Biochemist: The target is a RelE/ParE family toxin from a Planctomycetota type II toxin-antitoxin system, and the binder is a nanobody, numbered sequentially along its chain.

Target: MSYDVVILRRAEEQLVEIATWISQRSLDGAARWLDAFDAATHQLRENPLNSSLAPEDEFVETEIRHVFFRTRRGATYRAIFTIIDREVRVLQVRGPGQSLVRPEDLPK

Starting nanobody: QVQLVESGGGLVQAGGSLRLSCAASGSTSSPRFMGWYRQAPGKQRELVAAIVFERTPLYADSVKGRFTLSRDNAKNTVYLQMNSLKPEDTAVYYCNVRSQMRYWGQGTQVTVSS

Predicted complex (target, then binder):
């Protein structure tokens, strides 16, 4: 049985912002980055519990996990998600050096 | 299952225009990526234009100002309007849609003669 992966509004905005930023130098680079994100979320459809708890998990009662993704020559990003029933809800996408998601921006 | 059908390719003189269509049949949840790739003989496939999450389209530098990507949600169709075509635009053009799964069209040939 697989999970449904849902990209929430804030994560969607972040994906567009990052892809647009990458595309200013290379549209092919943006496409490869989106492929990396797609591959990571595809794995979550099958086994999201295999992903580690995110540092943000320490600040809220809801279980918060993350999965890393990158292109071969690119920086490492992470998708931050929670699991509700059969849904993997992608909450945010963070790049290298970004601070943790604030507790008020996480589900309680 | 989703099937993508490309149309609108063909032979055109340099400076001319073509409009490619990619119609999706079958059930697709809100796709997070809809775009066009092209591949010329002996070259790697490259992304030409894409819409990510129904936002403003992104374009390769080589086609900016000449190509326009648009979407008709009612028809589940994406269009690539190609103006001021150059011989360098000669390639097989492939539609790509990504949702829970990645879908590719079979390709449509665009040939620009001088």
């Amino acid at each position: 049985m697989s999970y449904d992966v849902v990209i929430l509004r804030r994560a969607e905005e972040q994906l567009v912002e990052i892809a647009t930023w990458i595309s200013q130098r290379s549209l092919d680079g943006a496409a490869r980055w989106l492929d990396a994100f797609d591959a990571a979320t595809h794995q979550l459809r099958e086994n999201p519990l295999n992903s580690s708890l995110a540092p943000e998990d320490e600040f809220v009662e809801t279980e918060i996990r993350h999965v890393f993704f990158r292109t071969r020559r690119g920086a490492t990003y992470r998708a931050i998600f929670t699991i509700i029933d059969r849904e993997v809800r992608v909450l945010q996408v963070r790049g290298p050096g970004q601070s943790l998601v604030r507790p008020e921006d996480l589900p309680k | 299952q989703v099937q993508l059908v490309e149309s609108g390719g063909g032979l055109v003189q340099a400076g001319g225009s073509l409009r490619l269509s990619c119609a999706a049949s079958g059930s697709t949840s809100s796709p997070r990526f809809m775009g066009w790739y092209r591949q010329a003989p002996g070259k790697q496939r490259e992304l030409v234009a894409a819409i990510v999450f129904e936002r403003t389209p992104l374009y390769a530098d080589s086609v900016k100002g000449r190509f326009t990507l648009s979407r008709d949600n009612a028809k589940n169709t994406v269009y690539l309007q190609m103006n001021s075509l150059k011989p360098e635009d000669t390639a097989v053009y492939y539609c790509n849609v990504r949702s829970q799964m990645r879908y590719w069209g079979q390709g449509t040939q665009v040939t620009v003669s001088s």

How does it sit?

Structural biologist: Mostly against the target's helices. In CDR1, Arg32 pairs with target Asp38 and Phe33 lies against Leu34. CDR2 covers a largely hydrophobic surface through Val52, Phe53, Arg55 and Leu58. In CDR3, Arg98 and Arg102 pair with target Asp35, while Gln100 hydrogen-bonds to Arg45. Framework Leu47 meets target Leu27, and Glu46 sits near the similarly charged Asp28. All structures and binding changes here come from computation, not experiment.

Biochemist: With that as the reference, what do V52A, F53S, Y59S and Q100D do?

Structural biologist: They are predicted to weaken binding, and no reliable pose emerges. In the reference, Val52 touches target Leu34, and Phe53 covers Ile7, Glu12, Leu15 and Val16. Smaller side chains probably leave that surface uncovered, though the changes at peripheral Tyr59 and at Gln100 may contribute.

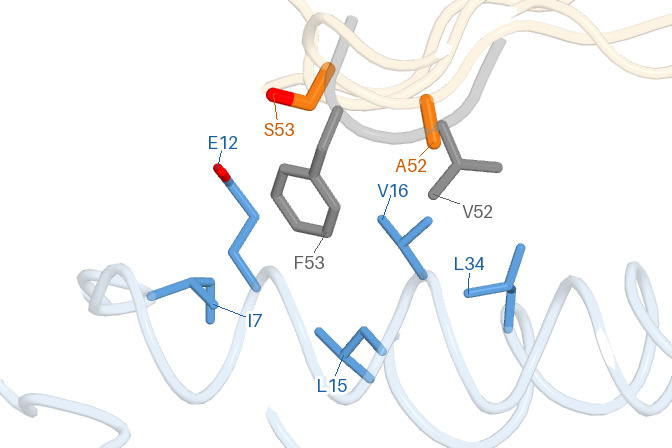
F53S and V52A overlaid on the reference pose near target Ile7, Leu15 and Leu34, with old side chains gray, new ones orange and target residues blue. Only one of the repeated predictions is pictured each time, with dashes for its possible hydrogen bonds; the text counts only contacts that most of the models share.

Biochemist: What about R98K with Q100F?

Structural biologist: The modelled interface deteriorates, leaving the placement uncertain. Lysine keeps the charge facing target Asp35 but has less reach, and phenylalanine's side chain cannot hydrogen-bond to Arg45. Either could matter.

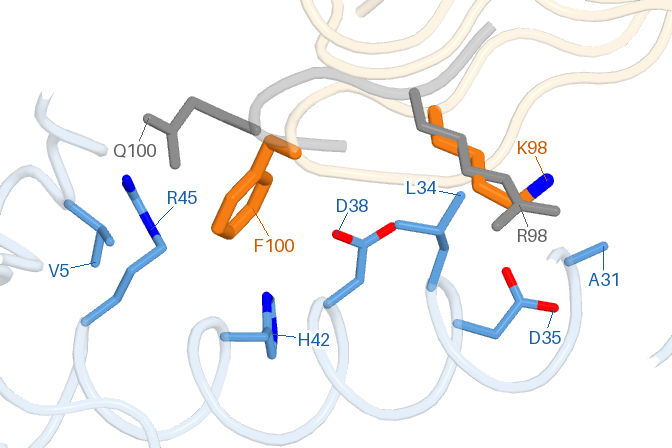
R98K and Q100F near target Asp35, Asp38 and Arg45.

Biochemist: And F33L with F53L?

Structural biologist: Predicted affinity decreases, with no dependable pose. Leucine is still hydrophobic, but may cover less than the rings do on target Leu34 and around Leu15.

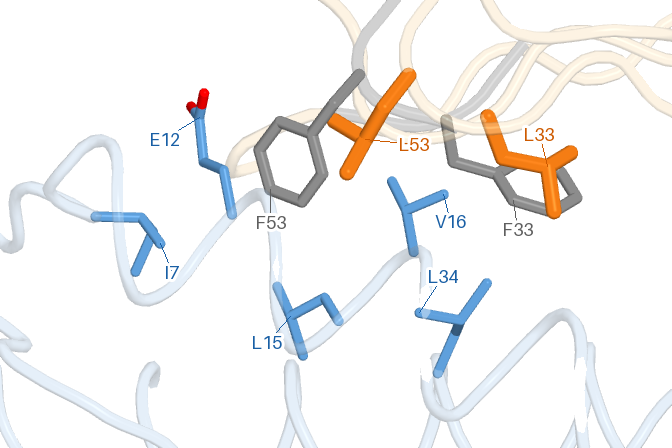
F33L and F53L beside target Ile7, Leu15, Val16 and Leu34.

Biochemist: How do R55Q and Q100E fare?

Structural biologist: Binding is predicted to weaken, and the docking becomes unclear. Gln55 cannot form the arginine's salt bridge to target Glu12. Glu100 might be expected to suit Arg45, but the pair's effects can't be separated.

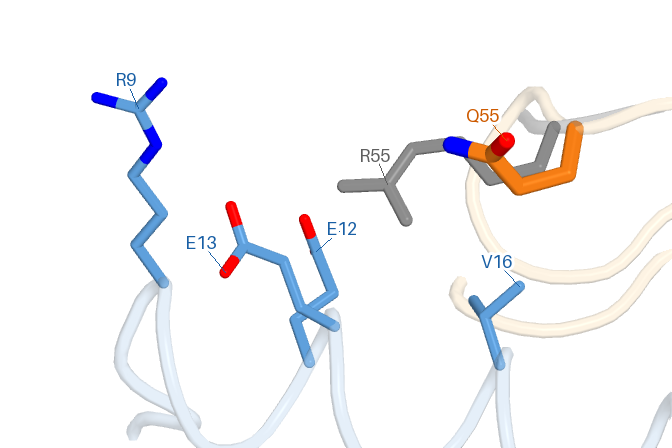
R55Q near target Glu12, Glu13 and Val16.

Biochemist: Q100P alone?

Structural biologist: Predicted affinity is essentially unchanged, so the reference stays. Proline gives up the hydrogen bond to target Arg45 and only grazes Asp38. Elsewhere, Leu47 loses its backbone hydrogen bond to target Asp28, while Glu46 escapes that acid's repulsion. The Arg45 bond seems dispensable here.

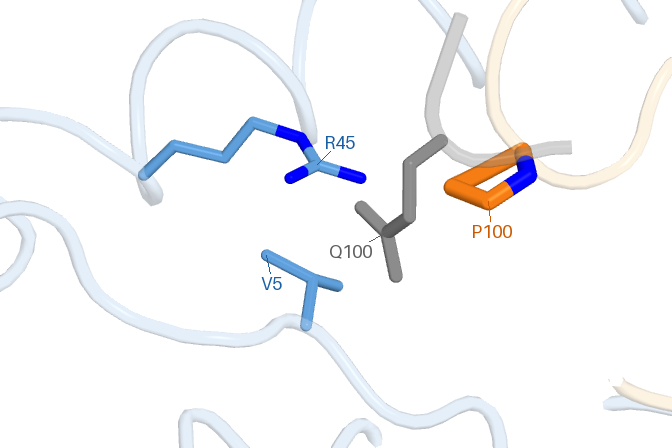
Q100P with target Val5 and Arg45.

Biochemist: What does F53L do by itself?

Structural biologist: It is predicted to weaken binding, and suffices to make the pose unreliable. I infer that phenylalanine's broad, flat ring fits the patch around target Ile7, Leu15 and Val16 better than a branched chain does.

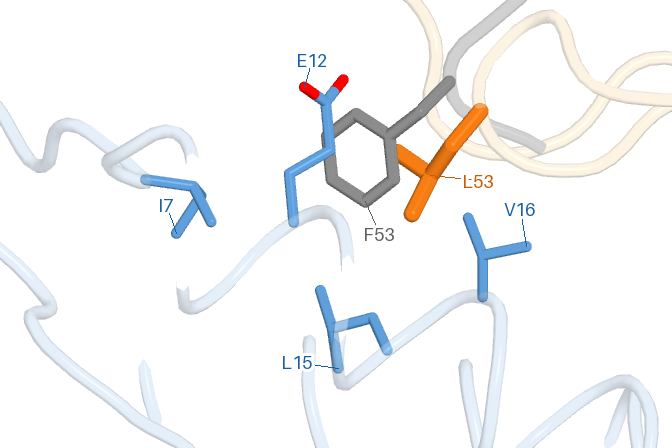
F53L among target Ile7, Glu12, Leu15 and Val16.

Biochemist: And R98Y?

Structural biologist: The modelled interface deteriorates, with no clear placement. Tyrosine cannot replace the salt bridge to target Asp35, suggesting that this acidic stretch of helix suits arginine's long, charged side chain.

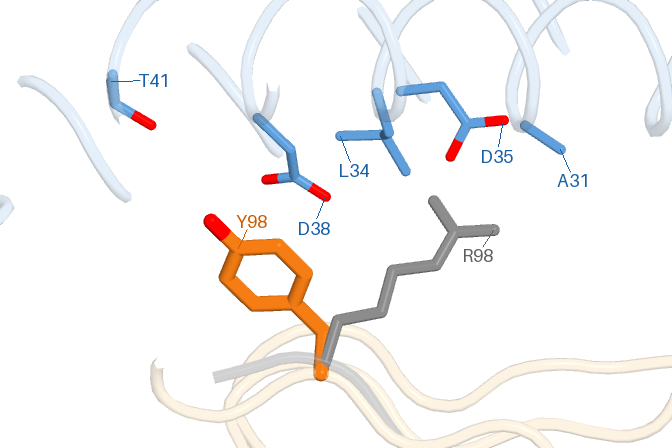
R98Y overlaid on the reference pose near target Asp35 and Asp38.

Biochemist: Suppose we combine F53L, R55Q, R98Y and R102N?

Structural biologist: Predicted affinity falls, and no trustworthy pose remains. The variant removes the arginines paired with target Glu12 and Asp35. F53L and R98Y are each unfavorable alone, so we learn little about the others.

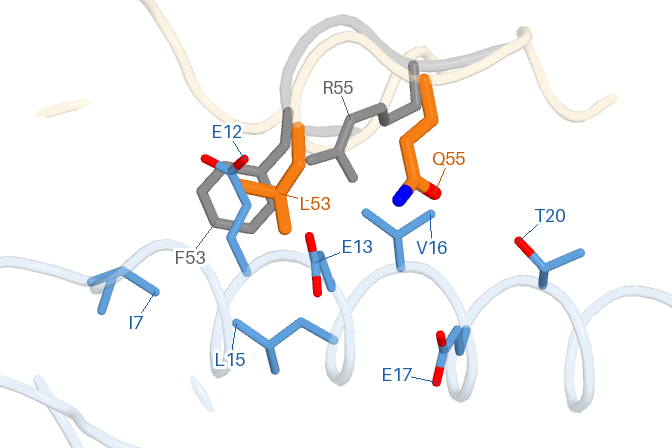
F53L and R55Q overlaid on the reference pose near target Glu12, Leu15 and Val16.

Biochemist: What about F53W with R98K?

Structural biologist: They are predicted to weaken binding, leaving the pose unresolved. Tryptophan may be too bulky for the patch around target Leu15, or lysine may be a poorer partner for Asp35.

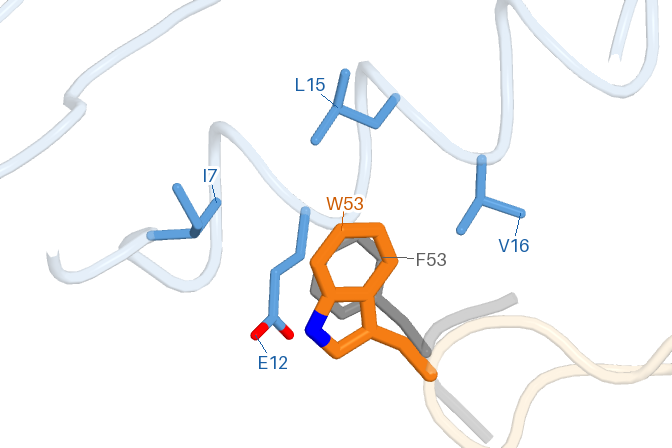
F53W beside target Ile7, Glu12, Leu15 and Val16.

Biochemist: What happens with F33R?

Structural biologist: The modelled interface improves greatly, and this becomes the reference. Like phenylalanine, arginine lies against target Leu34, but it adds a salt bridge to Asp38. Its hydrocarbon stem and charged tip seem well matched to a hydrophobic spot bordered by acids. Meanwhile, binder Val52 gains contact with Val16, and Arg98 trades its Asp35 salt bridge for packing against Asp38.

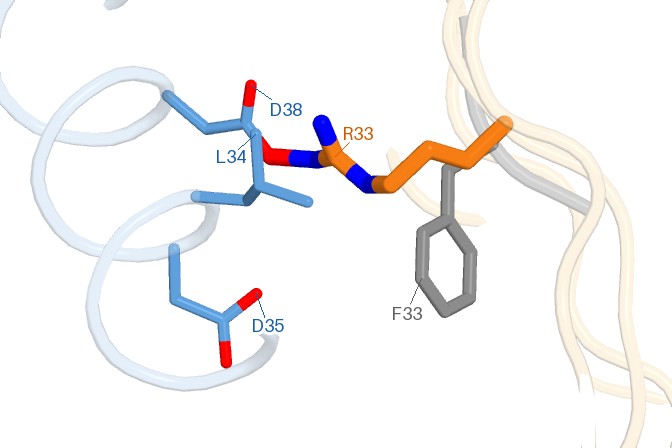
F33R with target Leu34, Asp35 and Asp38.

Biochemist: From there, L58S?

Structural biologist: Predicted affinity drops sharply, and the nanobody has no convincing placement. Leu58 rests against target Thr20 and Leu27, and serine is probably too small and polar to fill that space.

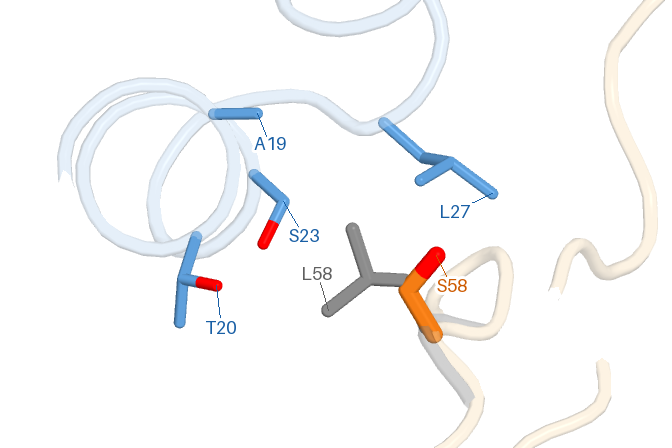
L58S overlaid on the reference pose near target Thr20 and Leu27.

Biochemist: How about R33E, R55F, Y59D and R102N?

Structural biologist: Together they are predicted to weaken binding. Glu33 loses the salt bridge to target Asp38 and only brushes Leu34, while Asn102 loses those to Asp35 and Asp38. Phe55 spreads onto Arg9 and Glu13, Asp59 stays peripheral, and Arg98 regains Asp35. Reversing the charge at position 33 is a plausible cause, but isn't isolated.

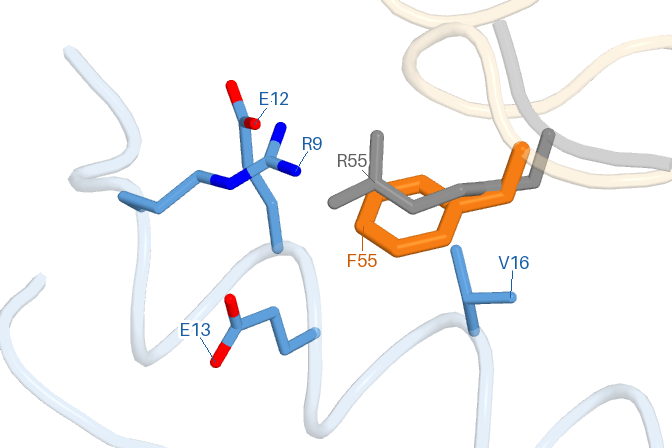
R55F near target Arg9, Glu13 and Val16.

Biochemist: And R33W with F53I?

Structural biologist: The modelled interface deteriorates markedly, with no reliable docking. Tryptophan lacks the charge that pairs with target Asp38, and isoleucine lacks the ring that covers Ile7 and Leu15. Both losses may count.

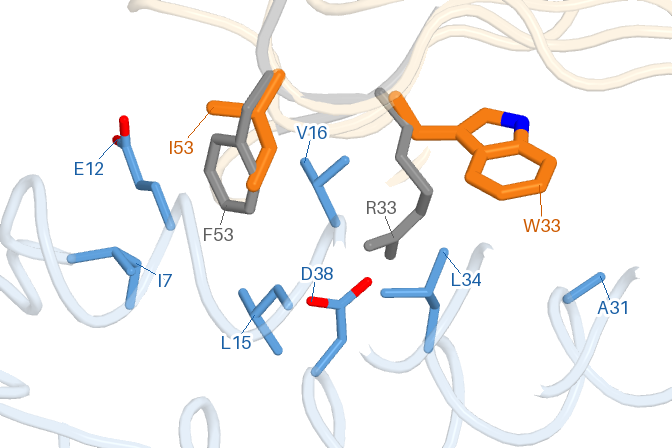
R33W and F53I near target Ile7, Leu15, Leu34 and Asp38.

Biochemist: R32G with R55F?

Structural biologist: A large decrease in affinity is predicted, and the pose is uncertain. In the reference, Arg32 touches target Ile7, pairs with Asp38 and hydrogen-bonds to Thr41. Glycine offers no side chain for that and may loosen the loop, though Phe55, replacing arginine beside Val16, could share responsibility.

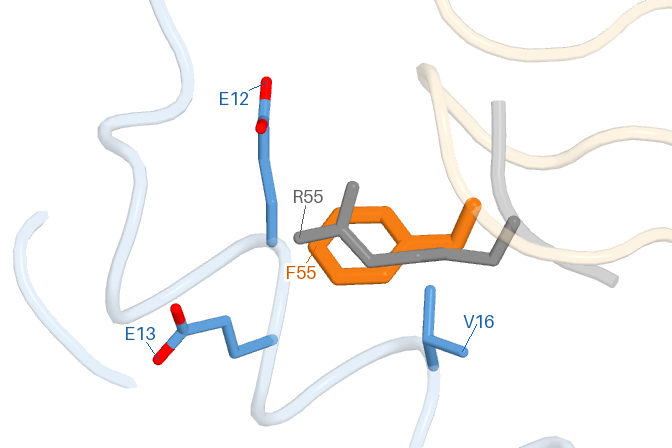
R55F beside target Glu12, Glu13 and Val16.

Biochemist: What do E54D and R102Q do?

Structural biologist: Predicted affinity increases, and both carry into the new reference. Position 54 makes no lasting target contact either way, and Gln102 gives up the salt bridges to target Asp35 and Asp38. Binder Arg98 recovers Asp35, and Val52 recovers Leu34. Perhaps the arginines were competing for the same acids, but the contacts don't clearly explain the gain.

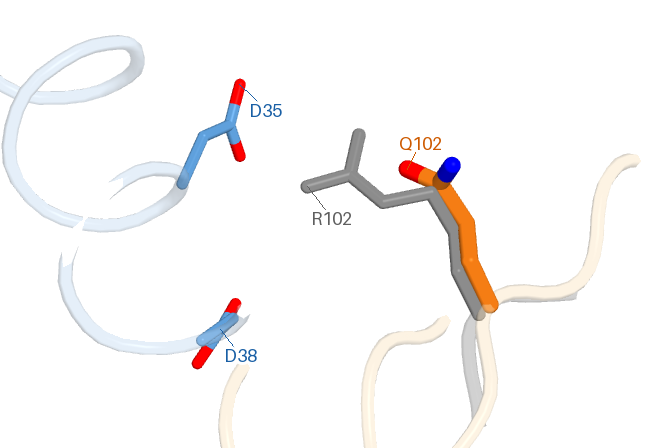
R102Q with target Asp35 and Asp38.

Biochemist: Next, F53R, R55F, Y59V and Q100H?

Structural biologist: These are predicted to weaken binding substantially. Arg53 pairs with target Glu12 and hydrogen-bonds to the Ile7 backbone, but abandons Leu15 and Val16. Phe55 exchanges the Glu12 salt bridge for broader packing, Val59 stays marginal, and His100 bonds to His42 and Arg45. Binder Arg32 also loses Thr41. The new polar contacts may not repay the lost hydrophobic cover.

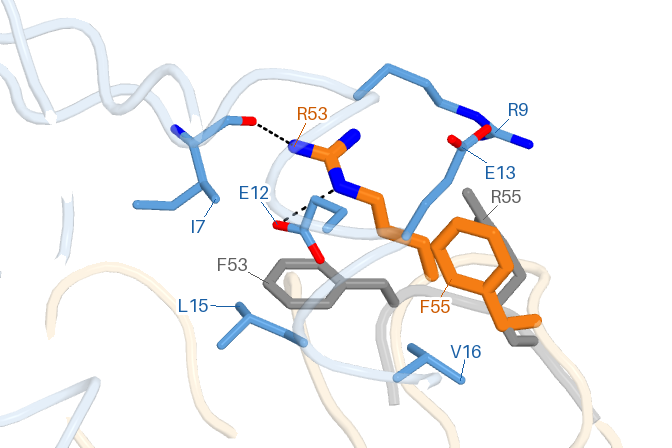
F53R and R55F near target Ile7, Glu12, Leu15 and Val16.

Biochemist: What about V52L alone?

Structural biologist: The modelled interface deteriorates sharply. Valine sits against target Val16 and Leu34, whereas leucine, although larger, only skims them, and binder Arg32 loses its hydrogen bond to Thr41. Leucine apparently fits poorly among these particular neighbors.

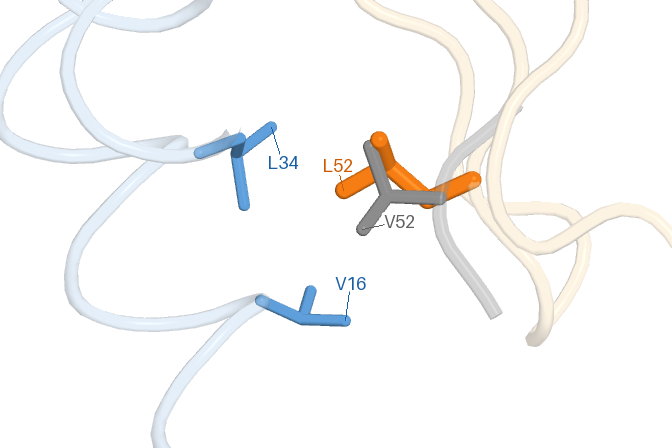
V52L with target Val16 and Leu34.

Biochemist: And V52L together with R55L, P57I and M101D?

Structural biologist: That variant is predicted to strengthen binding and becomes the reference. Leu52 now sits properly against target Val16 and Leu34. Leu55 exchanges the Glu12 salt bridge for packing along Glu12, Glu13 and Val16, and binder Thr56 also reaches Val16, which Phe53 releases. Asp101 forms a salt bridge to target Arg45, where methionine only grazed His42. Ile57 makes no lasting contact, but replacing proline might let CDR2 accommodate Leu52. No single mutation can take the credit.

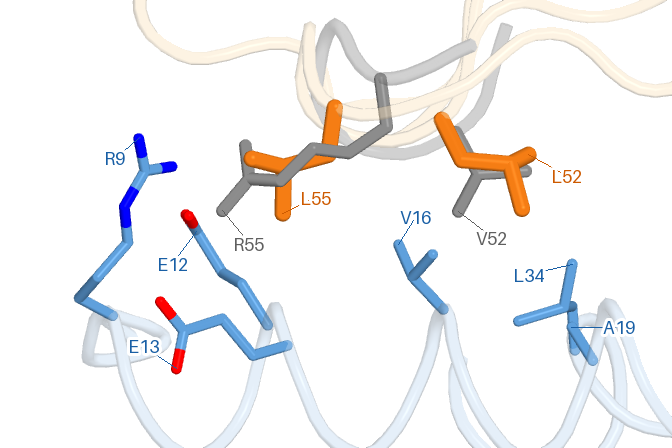
V52L and R55L near target Glu12, Glu13, Val16 and Leu34.

Biochemist: Which design is best overall?

Structural biologist: That last one, carrying F33R, V52L, E54D, R55L, P57I, M101D and R102Q. Its modelled interface is confidently placed and much improved over the start.

Final nanobody: QVQLVESGGGLVQAGGSLRLSCAASGSTSSPRRMGWYRQAPGKQRELVAAILFDLTILYADSVKGRFTLSRDNAKNTVYLQMNSLKPEDTAVYYCNVRSQDQYWGQGTQVTVSS

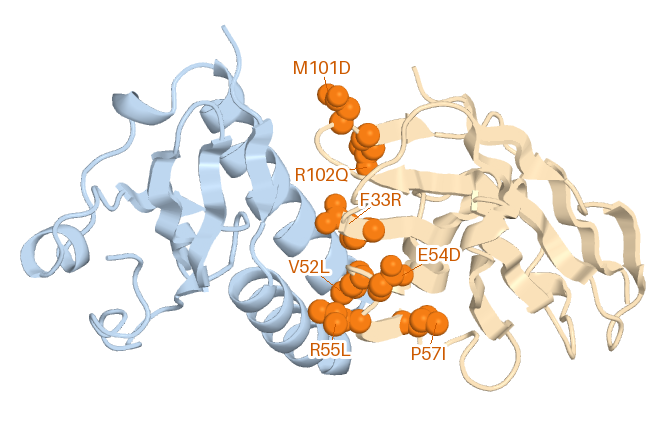
The final complex, with the target pale blue, the binder pale orange and side chains that differ from the start as orange spheres.

Biochemist: So what does this target want from a binder?

Structural biologist: The predictions favor hydrophobic cover beside a cluster of positive charge. Binder Phe53 covers target Ile7 and Leu15, and Leu58 covers Thr20 and Leu27, supported by framework Leu47. Arginines at 32, 33 and 98 engage the acidic patch of target Asp35 and Asp38, with Arg33 the clearest individual gain. Leu55 against target Val16 and Asp101 opposite Arg45 are favored as part of a combination, while Arg102 is dispensable, at least alongside E54D.

They argue against replacing the ring at 53, putting a small polar residue at 58, or removing the charge at 98, and probably at 32 or 33 too. Position 52 suits a hydrophobic side chain matched to its surroundings, so avoid enlarging it to leucine in isolation.